Student: What surface does the binder cover? The target is a minor capsid protein from Carnobacterium, possibly just one domain of it.

Target sequence: MGISVKSNFAGAFKKVKRKTERTQFILDQQIVKDSNFYAPFADGLLIGSSLVASEFGKGKLVWDTPYSRKLYWNPQFNFSTDKNPNAGAMWFERAKAEHIGEWLQIAQSEVKK

Starting 71-residue minibinder: EEEEEEEEELVLKVLLEIFKRVMDKPSEEFLKELESSSDDDKVVFNFDFKEALMSGEMKEKIKKLKEEEEQ

Predicted structure:
């Protein structure tokens, strides 16, 4: 068999695809963890729902209670801080503002392993 | 070999650029897609590396970099 002509990065795409499987799983968990640092925590149902409803490894991060969306958009609500001193609305945006650099570093480090 | 490692690094670089762009989206953009579904109580954020890797954006960026190298 002679030299095959590669059609533009086929081997590289395959290798990166395989490396992203673990990276996706680790990053999804980190983002949920960082987001929950800022999430409401009355009885723990909202935070707990994120651990059950999210599809770690598939990039789908979900907070699933009857009032998740309402809590997310209403910073004027009185959020108890007894269990979580950082509890409030918009927990993903607040986590992103503080941690996006860390999330990028984790993704970069893990896909190179 | 060495050529494949260089290609792998380029693919990875572009993938991470796409990841950063997606993560820069405000929550309104992420949650706008849910308004067309029956799950309007949920808060959902998505980024799938495999979808990004197979995306048109990925292909376009790789094609552009190859064209620049040939000039």

Tutor: It covers several target helices and a strand edge. Binder helices 1, 3 and 4 gather around target F9, F13 and V16, and helix 1 continues along target L104 to V111. Helix 2 lies against target Y72 and W73, while the binder's strand pairs with target G59 to W63. Every structure here, and every gain, loss or tie, is a computational estimate, not a measurement.

Student: Call the best design so far the reference, beginning with this one. What is the expected outcome of binder substitutions E8P/F47W?

Tutor: Binding is likely much impaired. In helix 1, E8 forms a salt bridge with target K19, which proline loses. On the strand, W47 keeps the backbone bond to target G59 and reaches target L27, D28 and I31, but loses the bond to target Q24, and the pose shifts. Proline may distort the helix, or the larger ring may displace the binder.

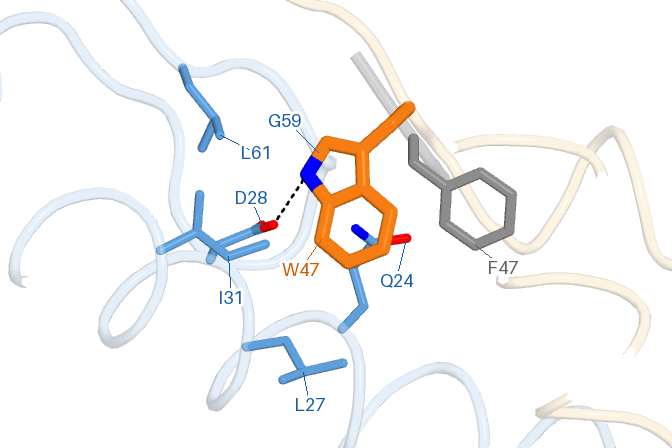
F47W beside target Q24, L27, D28, I31, G59 and L61, with the old side chain gray, the new one orange and target residues blue. Only one of the repeated predictions is pictured each time, with dashes for its possible hydrogen bonds; the description keeps to bonds found in a majority of the models.

Student: What's the verdict on E7S/D40P?

Tutor: Neutral, with predicted binding about unchanged. Serine in helix 1 touches target F9 as glutamate does, and loop position 40 only grazes target R69 either way. Neither acidic group appears essential.

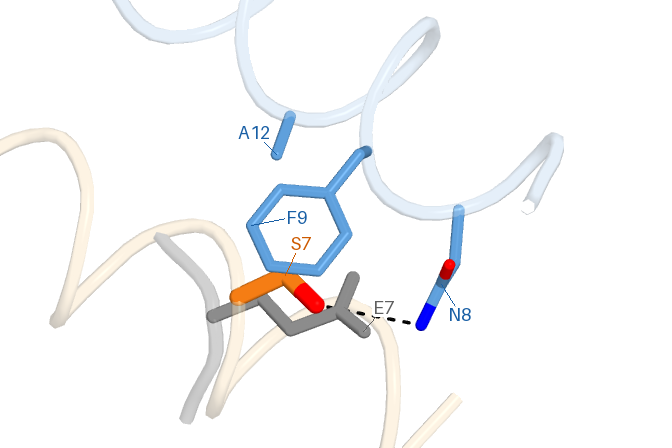
E7S with target N8, F9 and A12.

Student: Characterise the effect of F45A/L53D.

Tutor: Very unfavourable in the prediction. Alanine preserves the strand's backbone bond to target L61 but loses F45's packing against target W63 and Y72. In helix 3, L53 rests on target F13, V16 and K17, whereas aspartate makes no lasting contact. Both substitutions remove hydrophobic packing, so either could be responsible.

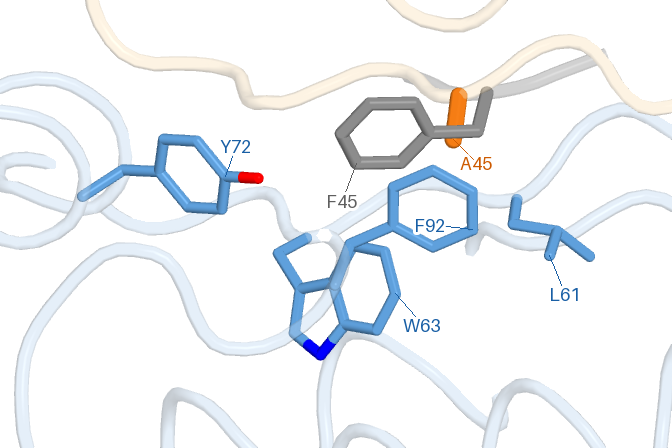
F45A with target L61, W63, Y72 and F92.

Student: Claim: E4Q/L53I binds better than the reference. Agree or disagree?

Tutor: Disagree; it's predicted to be about equal. Isoleucine meets the same three target residues as leucine. Glutamine gives up E4's salt bridge from helix 1 to target K15, but binder E8 picks up that lysine, perhaps compensating.

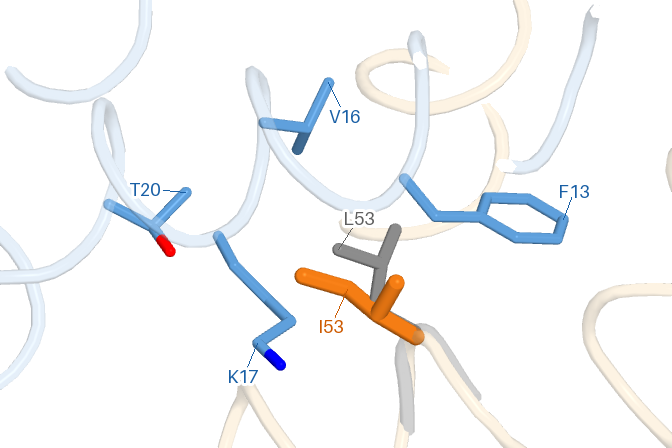
L53I with target F13, V16, K17 and T20.

Student: What happens to binding with E9R/F45V?

Tutor: It likely goes down. Binder position 9 has no stable target contact with either charge. V45 touches target L61 and F92 but, like alanine, misses target W63 and Y72. That suggests this aromatic cluster prefers a large ring, though the charge reversal may contribute.

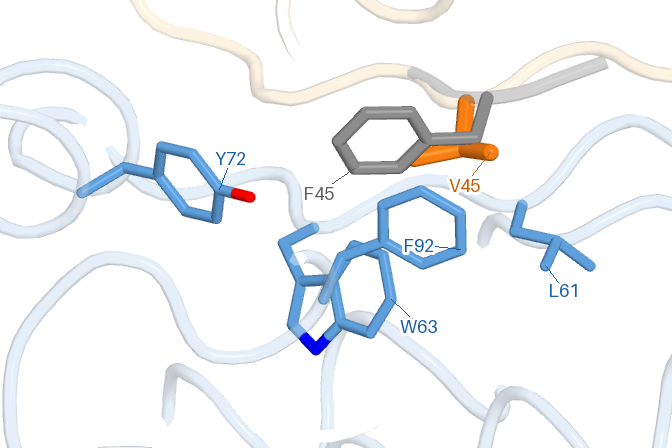
F45V with target L61, W63, Y72 and F92.

Student: What outcome is expected for L12V/E28K?

Tutor: Likely comparable to the reference. In helix 1, valine keeps leucine's contact with target V111 and trades target K112 for V16, remaining in hydrophobic company. In helix 2, lysine lies against target W73 just as glutamate does, so charge seems to matter little there.

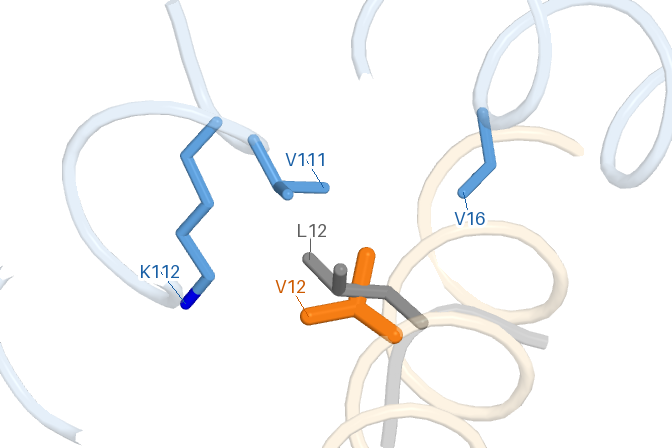
L12V with target V16, V111 and K112.

Student: And the verdict on E4Q/L53G?

Tutor: Unfavourable, with far weaker predicted binding. Q4 again lets go of target K15, and glycine loses target F13, V16 and K17. Since E4Q is tolerated alongside L53I, the comparison points to glycine. It probably leaves the hydrophobic patch uncovered and may also loosen helix 3.

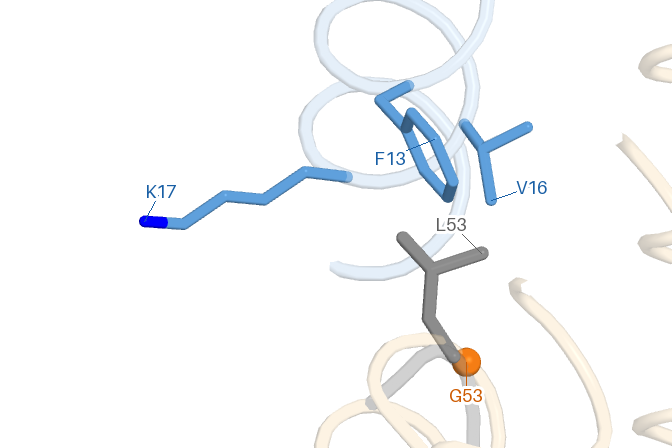
L53G with target F13, V16 and K17.

Student: How would you characterise L12I/E70N?

Tutor: Favourable: modelled binding improves, and this design becomes the reference. Isoleucine holds target V111 and K112, as leucine does, and adds target V16, which valine reaches only while losing K112. Binder E7 also gains a hydrogen bond to target S7. Position 70, in helix 4, stays clear of the target, making the fit of I12 the likelier explanation, though it isn't tested alone.

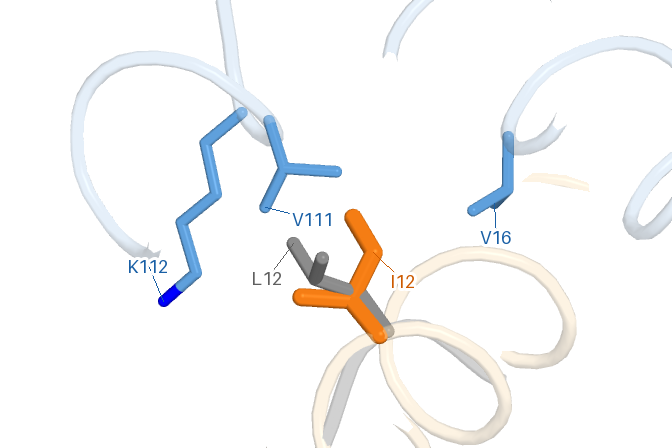
L12I with target V16, V111 and K112.

Student: Claim: K42S/M58H beats this reference. Do you agree?

Tutor: No; it's predicted to bind far worse. Serine in the loop keeps the backbone bond to target R69 but loses K42's salt bridge with target D64. In helix 4, histidine still touches target F13, but is more polar than methionine and may suit that hydrophobic surface poorly.

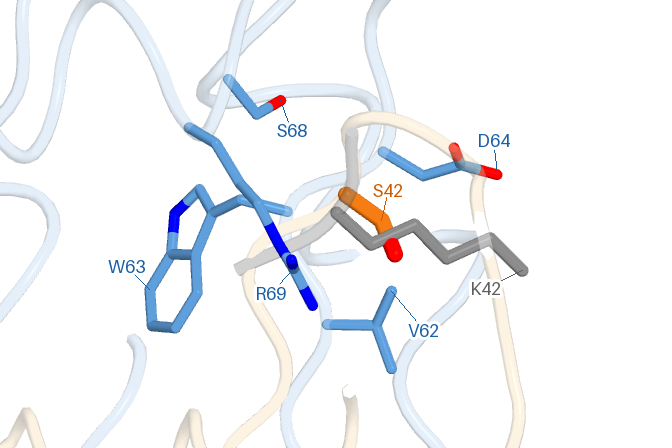
K42S with target V62, W63, D64, S68 and R69.

Student: What happens with L16M/E28H?

Tutor: Binding likely drops sharply. In helix 1, methionine keeps target A107 and Q108 and adds V111, while H28 leaves target W73. The salt bridges from binder E4 and E8 to target K15 and K19 also vanish. The local changes alone don't readily explain so large a drop.

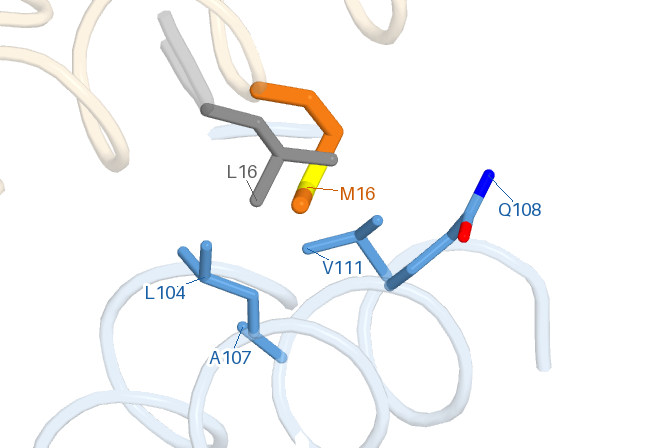
L16M with target L104, A107, Q108 and V111.

Student: Give the expected outcome of M23L/D41E.

Tutor: Binding is likely impaired. M23, in helix 1, packs against target I100 and W103, and its backbone bonds to target K96. Leucine loses these and meets target L27 and L104 instead. E41 preserves the loop's contacts with target P66 and R69, so I suspect the branched leucine fits less well than flexible methionine.

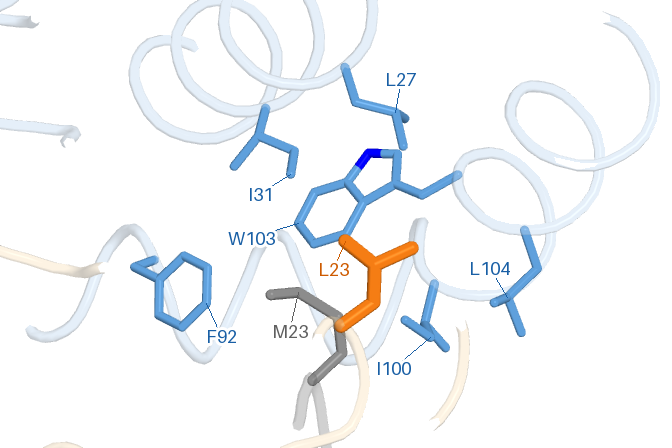
M23L with target L27, I31, F92, I100, W103 and L104.

Student: What's the verdict on K42L/N46Y?

Tutor: Strongly unfavourable in the prediction, with no reliable binding arrangement emerging. Leucine cannot make K42's salt bridge with target D64, and tyrosine adds bulk to the strand where N46 only brushes target G59 and K60. Without a trustworthy structure, the cause remains open.

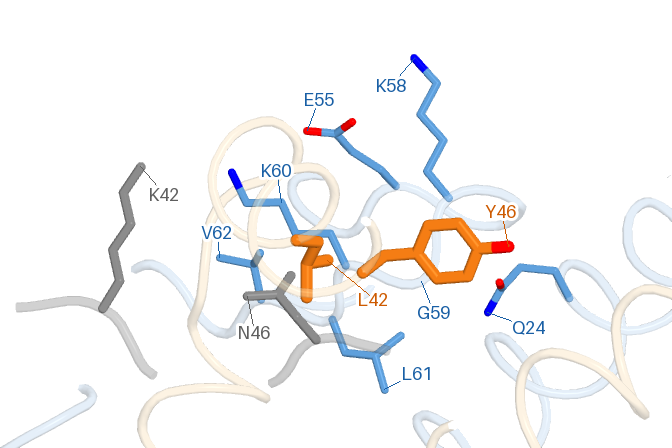
K42L/N46Y laid onto the reference's pose, with target Q24, E55 and K58 to V62.

Student: Characterise the effect of E8R/I12K.

Tutor: Predicted binding suffers greatly, and the binder's placement is again uncertain. Arginine replaces an acid that faces target K15 and K19, while lysine puts a charge where I12 sits between target V16 and V111. Repulsion and lost hydrophobic packing are both plausible.

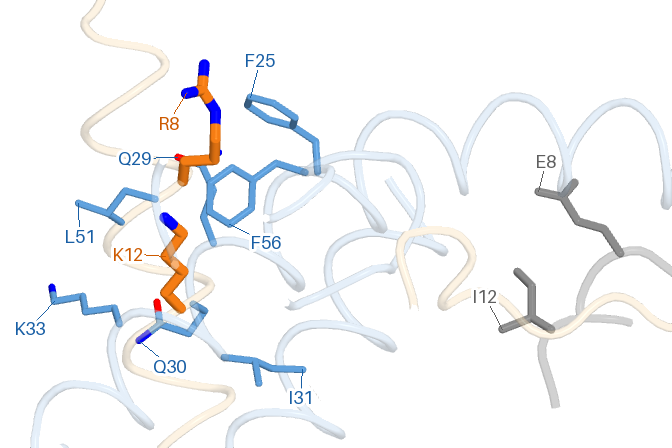
E8R/I12K laid onto the reference's pose, with target F25, Q29, Q30, I31, K33, L51 and F56.

Student: Claim: E4R/E7D is a better binder than the reference. Agree or disagree?

Tutor: Disagree; the prediction is worse. R4 loses the salt bridge to target K15, and the shorter D7 loses target S7 and F9, leaving both barely within reach of K15. Earlier designs tolerate glutamine at 4 and serine at 7, so the trouble may be a positive charge near the lysine, or the lost F9 contact.

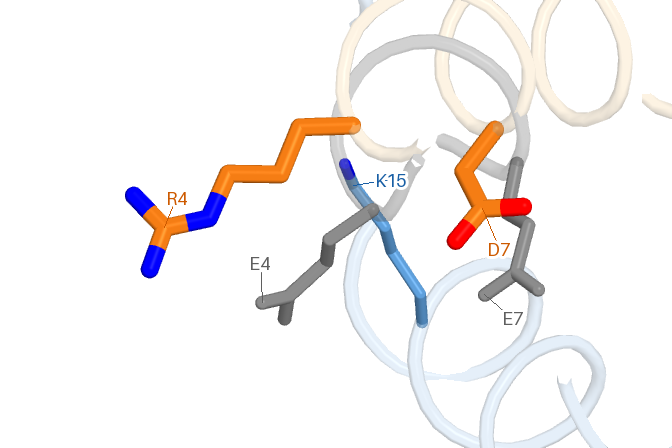
E4R/E7D near target K15, with the old binder laid onto the new pose.

Student: What happens to binding with L34T/F49Y?

Tutor: It likely falls. In helix 2, threonine gains a hydrogen bond to target R69, which leucine hardly touches in the reference. In helix 3, Y49 keeps target Q24 and L27 but loses F49's packing on target T20 and T23, and binder F19 loses target L27 and L104. The added hydroxyl may disturb this shared packing.

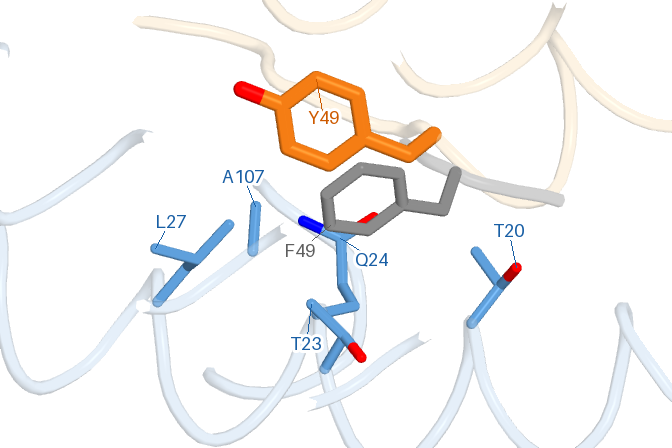
F49Y with target T20, T23, Q24, L27 and A107.

Student: What outcome is expected for E7V/K25E?

Tutor: Likely weaker than the reference. Valine touches target N8, F9 and A12 but loses the hydrogen bond to target S7, and binder V11 slips off target F9. Loop position 25 keeps its backbone bond to target K96 despite the reversed charge. The contacts don't single out either substitution.

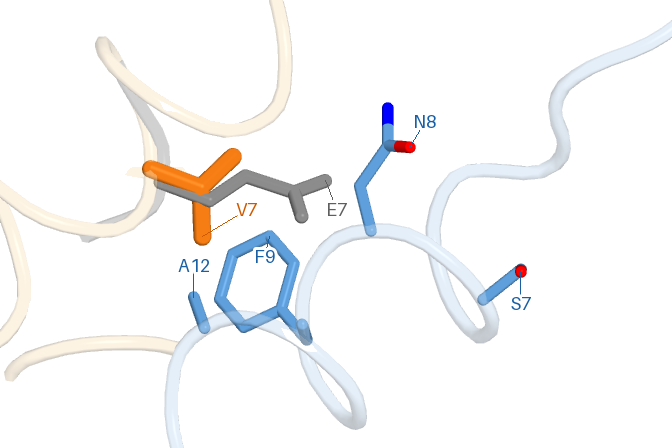
E7V with target S7, N8, F9 and A12.

Student: What's the verdict on L31R/V44E?

Tutor: Favourable: predicted binding improves, making this the reference. In helix 2, L31 touches target R69, Y72 and W73. Arginine keeps only W73, but binder F30 gains both rings and binder L34 gains a backbone bond to R69. On the strand, glutamate retains valine's contacts with target K60 and V62. Its charge may suit that lysine, though no salt bridge appears. Either that or the repacking of helix 2 could explain the gain.

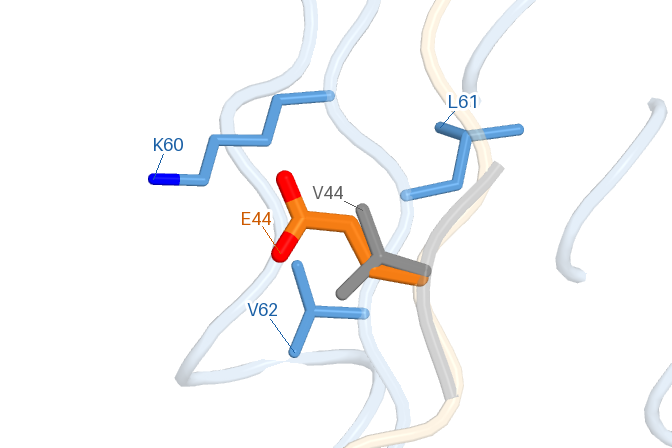
V44E with target K60, L61 and V62.

Student: Which design is best overall?

Tutor: This one, carrying L12I/L31R/V44E/E70N. It is predicted to bind better than the start, and its interface is modelled with confidence.

Final sequence: EEEEEEEEELVIKVLLEIFKRVMDKPSEEFRKELESSSDDDKVEFNFDFKEALMSGEMKEKIKKLKEEENQ

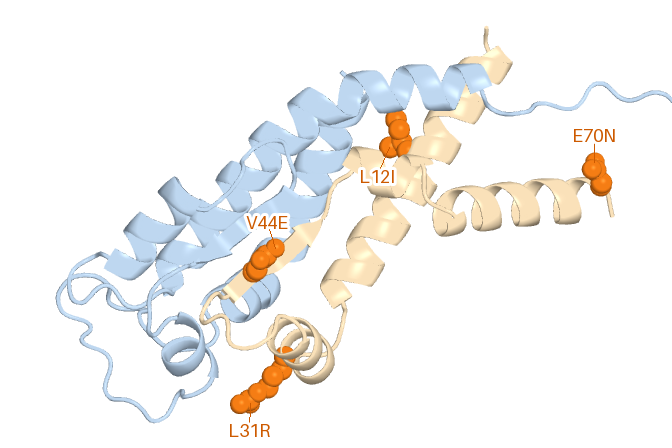
The final complex, with the target pale blue, the binder pale orange and side chains that differ from the start as orange spheres.

Student: So what does this target want from a binder?

Tutor: The predictions favor hydrophobic side chains fitted closely to its helices: isoleucine at binder position 12 between target V16 and V111, methionine at 23 against target I100 and W103, phenylalanine at 49 beside target T20 to L27, and leucine or isoleucine at 53 over target F13 and V16. They also favor a strand paired with the target's through binder V43, F45 and F47, with the ring at 45 retained.

Around that core, the best design keeps E8 near target K15 and K19 and K42 near target D64, and adds R31 against target W73 and E44 beside target K60. The predictions argue against glycine or aspartate at 53, small residues at 45, proline at 8 and positive charges at 4, 8 or 12. Because substitutions come in pairs, most of these preferences are inferences, with the case against glycine at 53 the clearest.